Designing a minibinder for a Flammeovirgaceae Hpt domain

A phenylalanine sat on one helix of the target, an Hpt domain-containing protein from Flammeovirgaceae, with tyrosines and glutamates among its neighbors. Against this protein, a 74-residue helical minibinder was varied one mutant at a time. All structures and binding outcomes described here came from computer prediction, and none was measured.

The target sequence, possibly one domain of a larger protein: MNLTSNITNFYYLSEFSENDIGFMREMVEVFIKETPRELQKLQFALSKRDWKTIGSIAHSLKTSVRLMGMKDLHMEIEELEISGKSEKDVKSIPERTEKIIKICEEAIAELKEKKKYL

The starting binder: SENLTPEEKLEEEVKQFILNAEAYMMMVSYAVENVKEAKDGESKEAAKARLRKRIEYMIKKLSEQLEKIKELAG

Predicted starting complex, target first:
């Protein structure tokens, strides 16, 4: 039973910002605002089978998800970036992309709640 | 850790530097957008001050990491 989700954490962001709470809140708000736009671009590139663009978008997402403490997702995104930019293992790209989108959407919802406690 | 070879320690420190540099560049980019989006002089000056603070933070942290990399490379 998963009554709460905890796929994000602020440990990296806290170290990164030297505990500047205002800066941390701003970073979280940027993630919430910008990530949906990046996911839409990712979905569009997938519909066009534009593997290199998928790799480029993955590069941008990689930094954002690491800042929110999602190390496992960061590694998944890094693999997508490599596959997309090299155009290797392309048969796995659709499934990887959809998984990343789903987890990012869950992270956005989680962070909207967690930012209240910053 | 103490079990890492000198080459592995160097590789790990460079990896961390790259990750942090990418994070700071992203944050500086967003701070620049905030300056561009500010609607009045007071808001614009506040946004510029935040941009300046982020750049100073970046210089401090990345310089510390580069010094450590230089020592490990040496």

A script chose the substitutions, all of them in the binder. Each mutant was built on the best design so far, called the parent, and compared with it. The starting binder had no reliably predicted way of sitting on the target.

1. Y24V, in the binder's first helix, made no real difference in silico. Neither the aromatic tyrosine nor the small, branched valine gave a trustworthy complex, so there were no contacts to compare. The parent was kept.

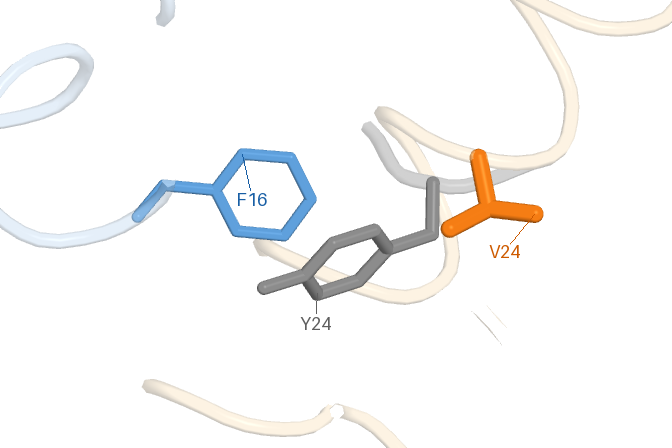
Y24V near the target's Phe16, with the old side chain in gray, the new one in orange and target residues in blue. Each close-up shows one of several predicted models, with close polar atoms joined by dashes; the text follows the consensus of the predictions, so the two can differ.

2. Q16G+A23M+Y24R+K60Y underperformed the parent in silico. Lys60 lay in the second helix and the others in the first. Glycine tends to weaken a helix, but with the binding mode still unresolved, no substitution could be singled out. The mutant was dropped.

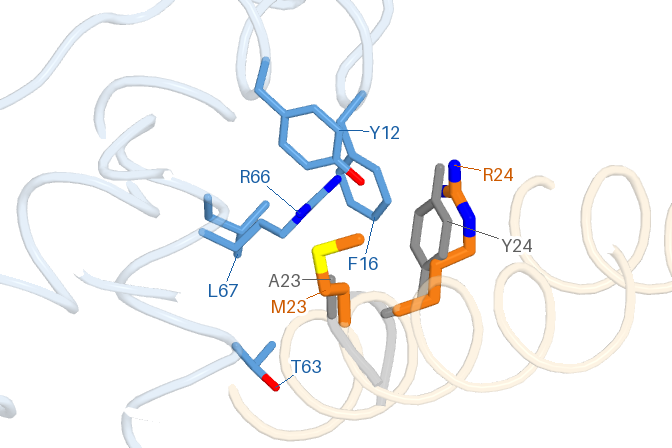
A23M and Y24R with the target's Tyr12, Phe16, Thr63, Arg66 and Leu67.

3. E37R was predicted to be tolerated, with no gain. Reversing this charge in the first helix left the binder's placement as uncertain as before, and the starting sequence remained the parent.

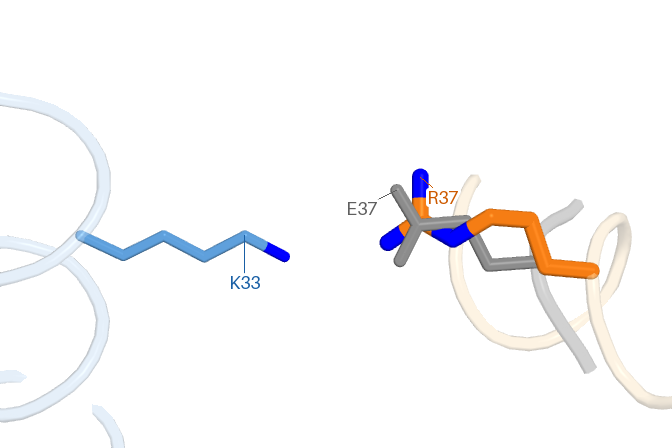
E37R beside the target's Lys33.

4. E22K+Y30L+R54E+K61E was a poorer predicted binder and was set aside. It reversed charges on both helices and exchanged an aromatic ring for leucine. Again no dependable complex emerged, so contacts could not explain the decline.

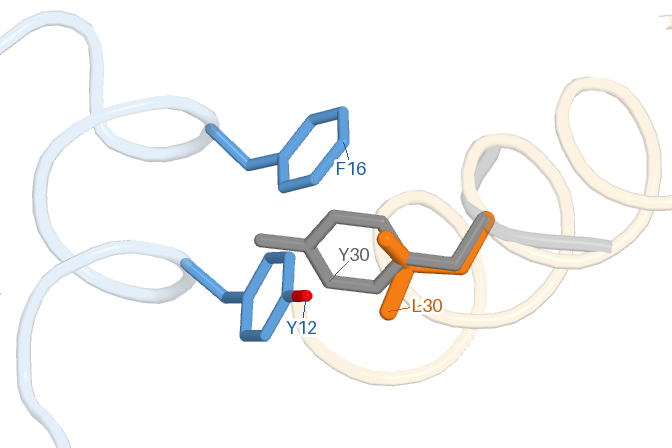
Y30L with the target's Tyr12 and Phe16, the old binder overlaid on the new pose.

5. L19D+M26F was predicted to bind far better and became the parent. The binder now had a well-defined position. Its Phe26, in the first helix, rested against the target's Met27, Thr63 and Leu67, a largely nonpolar patch that plausibly suited a broad, rigid ring. On the same helix, Asp19 lay against the target's Arg66 and made a backbone hydrogen bond with it, although it also came near the like-charged Glu78 of the target. Since the substitutions arrived together, neither could take sole credit.

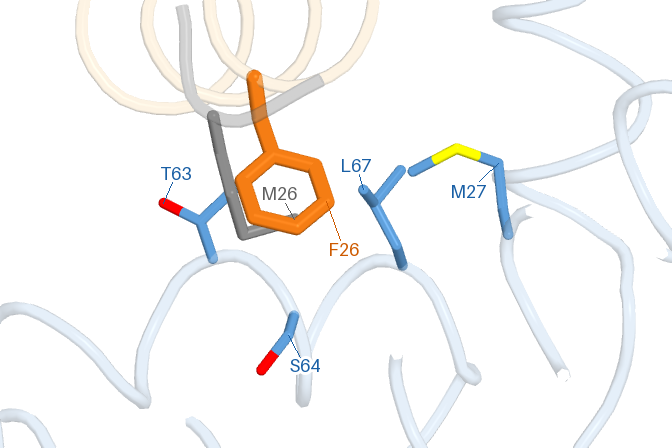
M26F among the target's Met27, Thr63, Ser64 and Leu67.

6. A23V was predicted to be tolerated but no better, and was not kept. In the first helix, Ala23 had touched the target's Phe16 and Leu67, and valine additionally reached the target's Thr63. The binder's Met27 traded the target's Leu13 for its Ser17 and Met27, while the backbone hydrogen bond from binder Asp19 to target Arg66 disappeared. Gains and losses may have cancelled.

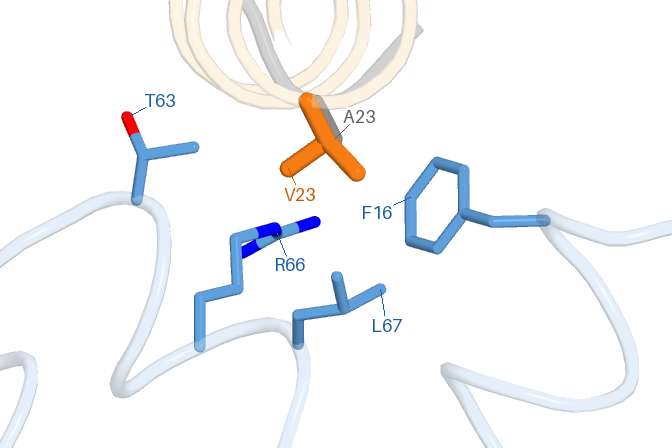
A23V with the target's Phe16, Thr63, Arg66 and Leu67.

7. E22D+R54G+L66A+I69V was predicted to be severely damaging and was discarded. The binder no longer had a credible placement. Its Arg54, in the second helix, had formed a salt bridge with the target's Glu18, hydrogen-bonded to the backbone of target Ser17, and leaned on that serine and target Phe23. By contrast, binder Glu22 had only grazed the target, and binder Leu66 and Ile69 had made no lasting contact. The arginine was the obvious suspect, though shrinking those nonpolar residues could also have loosened the binder's own fold.

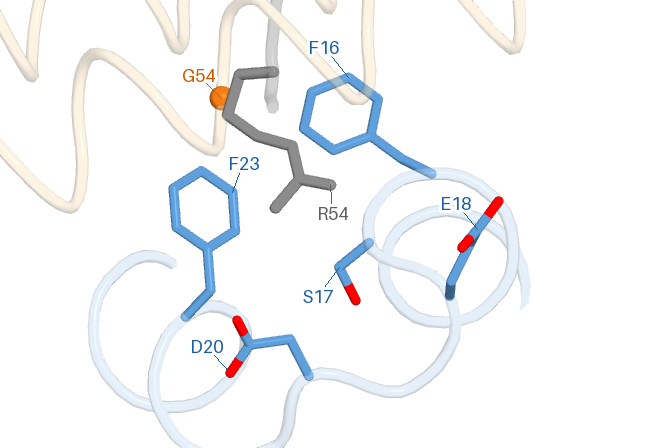
R54G with the target's Phe16, Ser17, Glu18, Asp20 and Phe23.

8. R54G alone was also a much poorer predicted binder, and the parent stood. Glycine, having no side chain, replaced none of the arginine's interactions. The binder's Asp19 and Tyr57 lost hydrogen bonds to the target's Arg66 and Glu15, respectively, and binder Ala23 left target Phe16. A new hydrogen bond from binder Asn20 to target Tyr12 did not compensate. In this parent, the arginine appeared to anchor the second helix to the target's acidic loop.

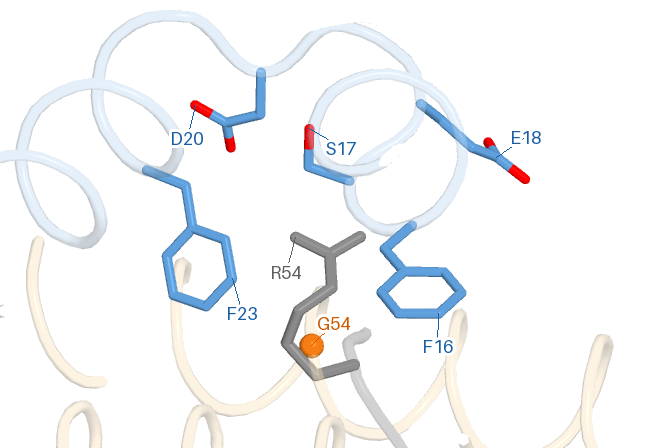
R54G on its own, with the target's Phe16, Ser17, Glu18, Asp20 and Phe23.

9. F26M+R50K underperformed by a wide margin in silico and was not carried forward. The binder shifted on the target. Methionine at position 26 kept the target's Thr63 but lost its Met27 and Leu67. In the second helix, Lys50 preserved the salt bridge to target Glu26 but not the arginine's contact with target Phe23. Both changes look conservative, yet each removed a flat group useful for packing, and either might have been responsible.

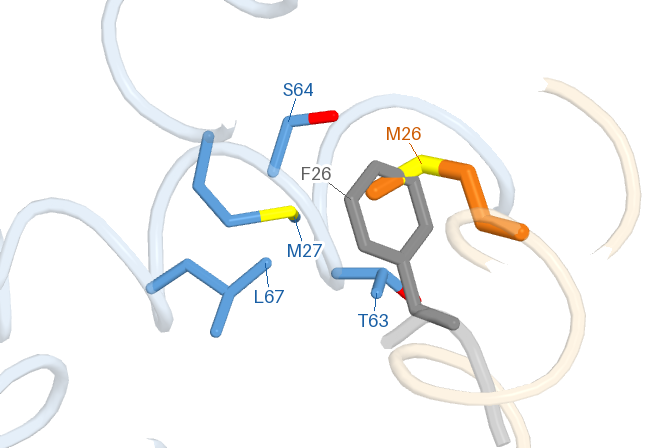
F26M with the target's Met27, Thr63, Ser64 and Leu67.

10. Q16E+E22D+A31L+R54G outperformed the parent in silico and replaced it. In the first helix, Glu16 formed a salt bridge with the target's Arg66, which glutamine had only brushed. Leu31 settled against the target's Phe16 and Phe23, where alanine had made no steady contact, and binder Val28 also met that Phe16. The binder's Asp22 stayed peripheral, and its Gly54 scarcely reached the target. The substitution that had been so costly alone was thus carried along, perhaps because new packing and charge pairing made up for the missing arginine.

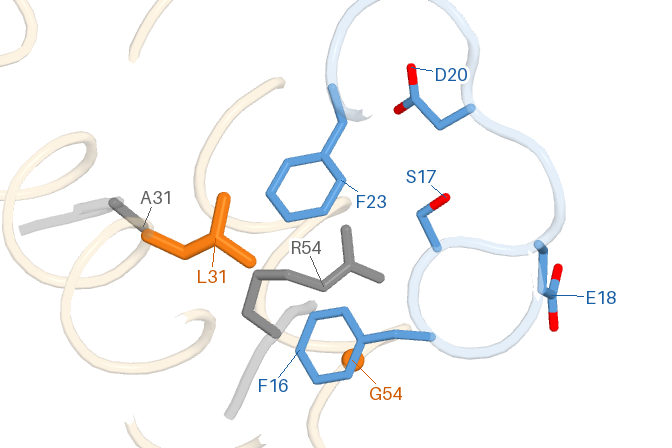
R54G and A31L with the target's Phe16, Ser17, Glu18, Asp20 and Phe23.

11. N20Y was predicted to bind much worse and was rejected. Asn20, in the first helix, had hydrogen-bonded to the target's Tyr12 and Arg66. Tyrosine instead packed against and hydrogen-bonded to the target's Tyr11 and Glu15, with the whole binder in a different pose. The ring was probably too large for the space that the small amide had occupied.

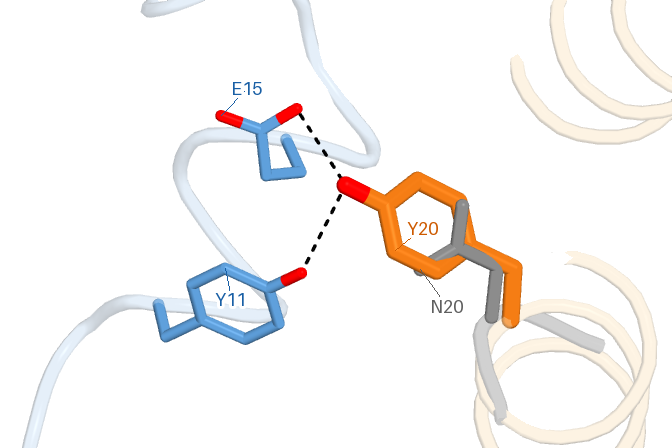
N20Y with the target's Tyr11 and Glu15, the old binder superimposed on the new pose.

12. D19L+A23I was predicted to be tolerated without improving on the parent, which was retained. Leu19 lay against the target's Arg66 and His74 as aspartate had, without the like-charge approach to target Glu78. Ile23 extended alanine's contact with target Leu67 to target Tyr12 and Arg66. However, the binder's Lys15 and Glu16 lost their salt bridges and its Asn20 lost the bond to target Tyr12, which may have offset the extra packing. Aspartate at position 19 was evidently not essential in this combination.

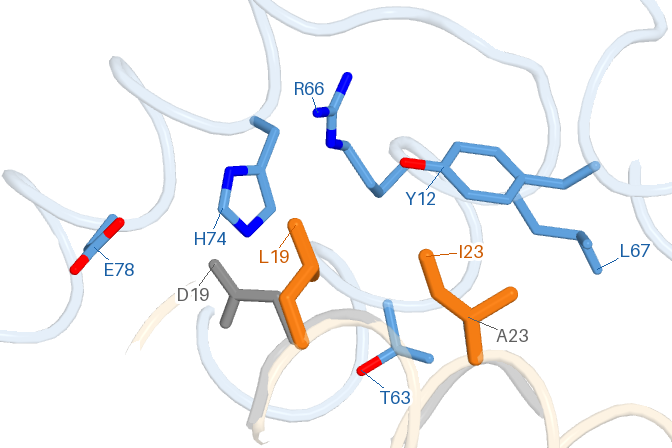
D19L and A23I with the target's Tyr12, Thr63, Arg66, Leu67, His74 and Glu78.

13. L31A was predicted to be highly damaging, so leucine stayed. Alanine could not reach the target's Phe16 and Phe23, and the binder's Tyr24 also lost touch with that Phe16. This reversion isolated one member of the set from mutant 10, and suggested that the parent depended on a sizeable nonpolar side chain against the target's aromatic rings.

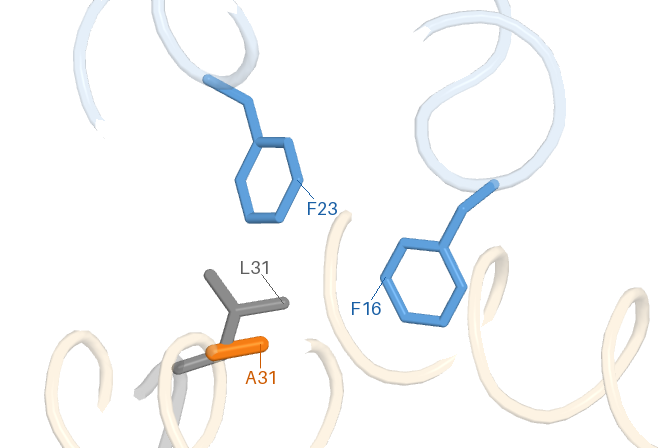
L31A facing the target's Phe16 and Phe23.

14. N20Y+A23G+Y24G+K53P was a far poorer predicted binder and was abandoned. No reliable complex remained. Along with the hydrogen-bonding Asn20, the binder gave up the side chains by which Ala23 had touched target Leu67 and Tyr24 had touched target Phe16. Adjacent glycines in the first helix and a proline in the second may also have destabilized the fold, though N20Y had already been costly alone.

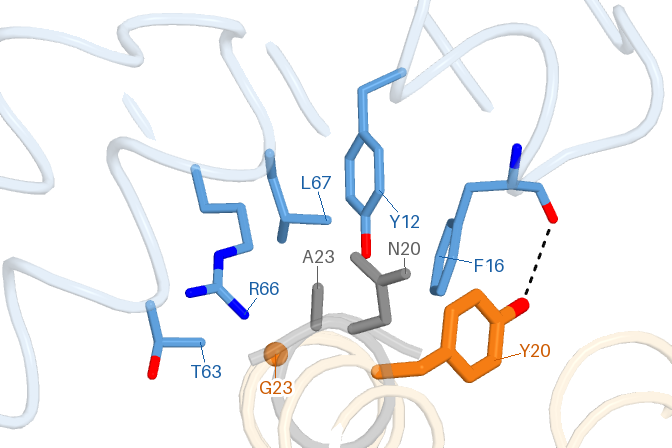
N20Y and A23G with the target's Tyr12, Phe16, Thr63, Arg66 and Leu67.

15. N20L+D22N+Y24L+Y30F fell far short of the parent in silico and was not adopted. The binder moved, and both new leucines lay against the target's Phe16, while Asn22 made no steady contact. Leu20 could not reproduce asparagine's hydrogen bonds. Phe30 lacked the hydroxyl with which tyrosine had bonded to target Glu26, and it left target Phe23 for target Phe31 and Ser64, keeping the target's Met27 and Val30. Binder Lys15 also lost its salt bridge. The missing polar groups may have been holding the first helix in register.

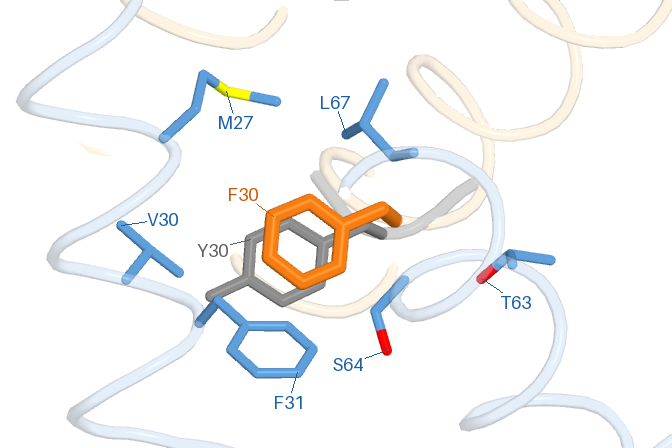
Y30F with the target's Met27, Val30, Phe31, Thr63, Ser64 and Leu67, the old binder overlaid on the new pose.

16. A23V was predicted to be advantageous and gave the new parent. Alanine had touched only the target's Leu67, whereas valine also met its Tyr12 and Arg66, at the price of the hydrogen bond between binder Asn20 and that arginine. The same substitution had been neutral in mutant 6, where it faced a somewhat different set of residues. The intervening changes had apparently left a gap that a slightly larger side chain could usefully fill.

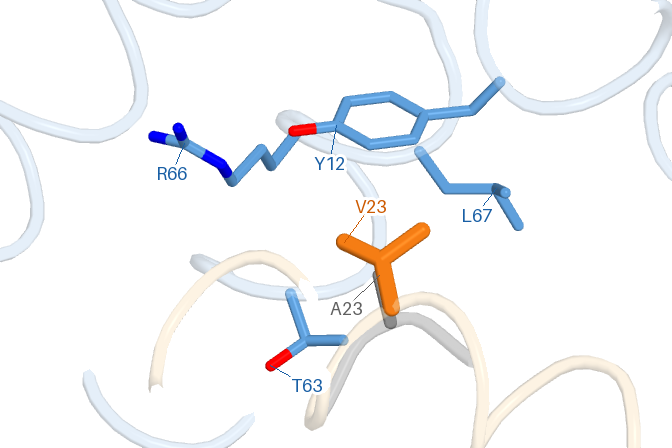
A23V with the target's Tyr12, Arg66, Leu67 and Thr63.

17. E16Q+G54T was predicted to bind far worse, leaving the parent in place. Glu16 had formed salt bridges with the target's Arg66 and Lys71, while neutral glutamine merely skimmed the arginine. Thr54, like glycine, hardly met the target. The binder's Val28 and Leu31 came away from target Phe16, and its Tyr24 from target Tyr12. Losing the charge was a plausible cause, but threonine could also have disturbed the neighboring packing.

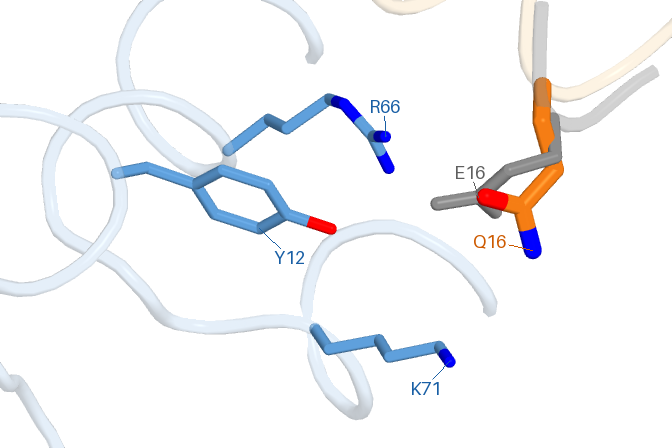
E16Q with the target's Tyr12, Arg66 and Lys71.

The best design overall was mutant 16, carrying Q16E+L19D+E22D+A23V+M26F+A31L+R54G. It had a confidently modelled interface and was predicted to bind far better than the starting sequence.

Its sequence: SENLTPEEKLEEEVKEFIDNADVYMFMVSYLVENVKEAKDGESKEAAKARLRKGIEYMIKKLSEQLEKIKELAG

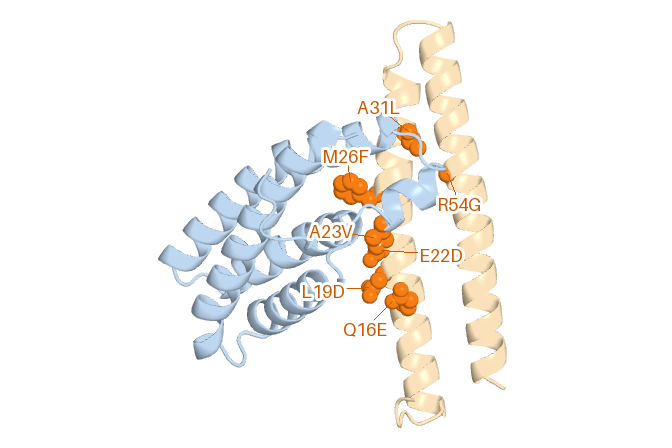
The final complex, with the target in pale blue, the binder in pale orange and the side chains that differ from the start as orange spheres.

For this target, the predictions favored a nonpolar stripe along the binder's first helix. Leu31 against the target's Phe16 and Phe23, and Val23 against its Tyr12, Arg66 and Leu67, had support from single substitutions. An aromatic ring at binder position 26, on target Thr63 and Leu67, was also favored, although it was never changed alone. The binder's Tyr24, Met27 and Val28 completed the cover over target Phe16.

Around that stripe, the predictions favored matched polar groups: a small hydrogen-bonding residue at binder position 20 for target Tyr12, an acid at 16 for target Arg66 and Lys71, and a base at 15 for target Glu78. Binder Tyr30 and Arg50 both paired with target Glu26 while packing on target Phe23. Position 19 accepted aspartate or, alongside another change, leucine.

The changes to avoid, by these predictions, were a bulky ring at binder position 20, alanine at 31, and removal of Arg54 without compensating contacts elsewhere. Combinations that stripped the first helix of its hydrogen bonds or its acid at 16 also fared poorly.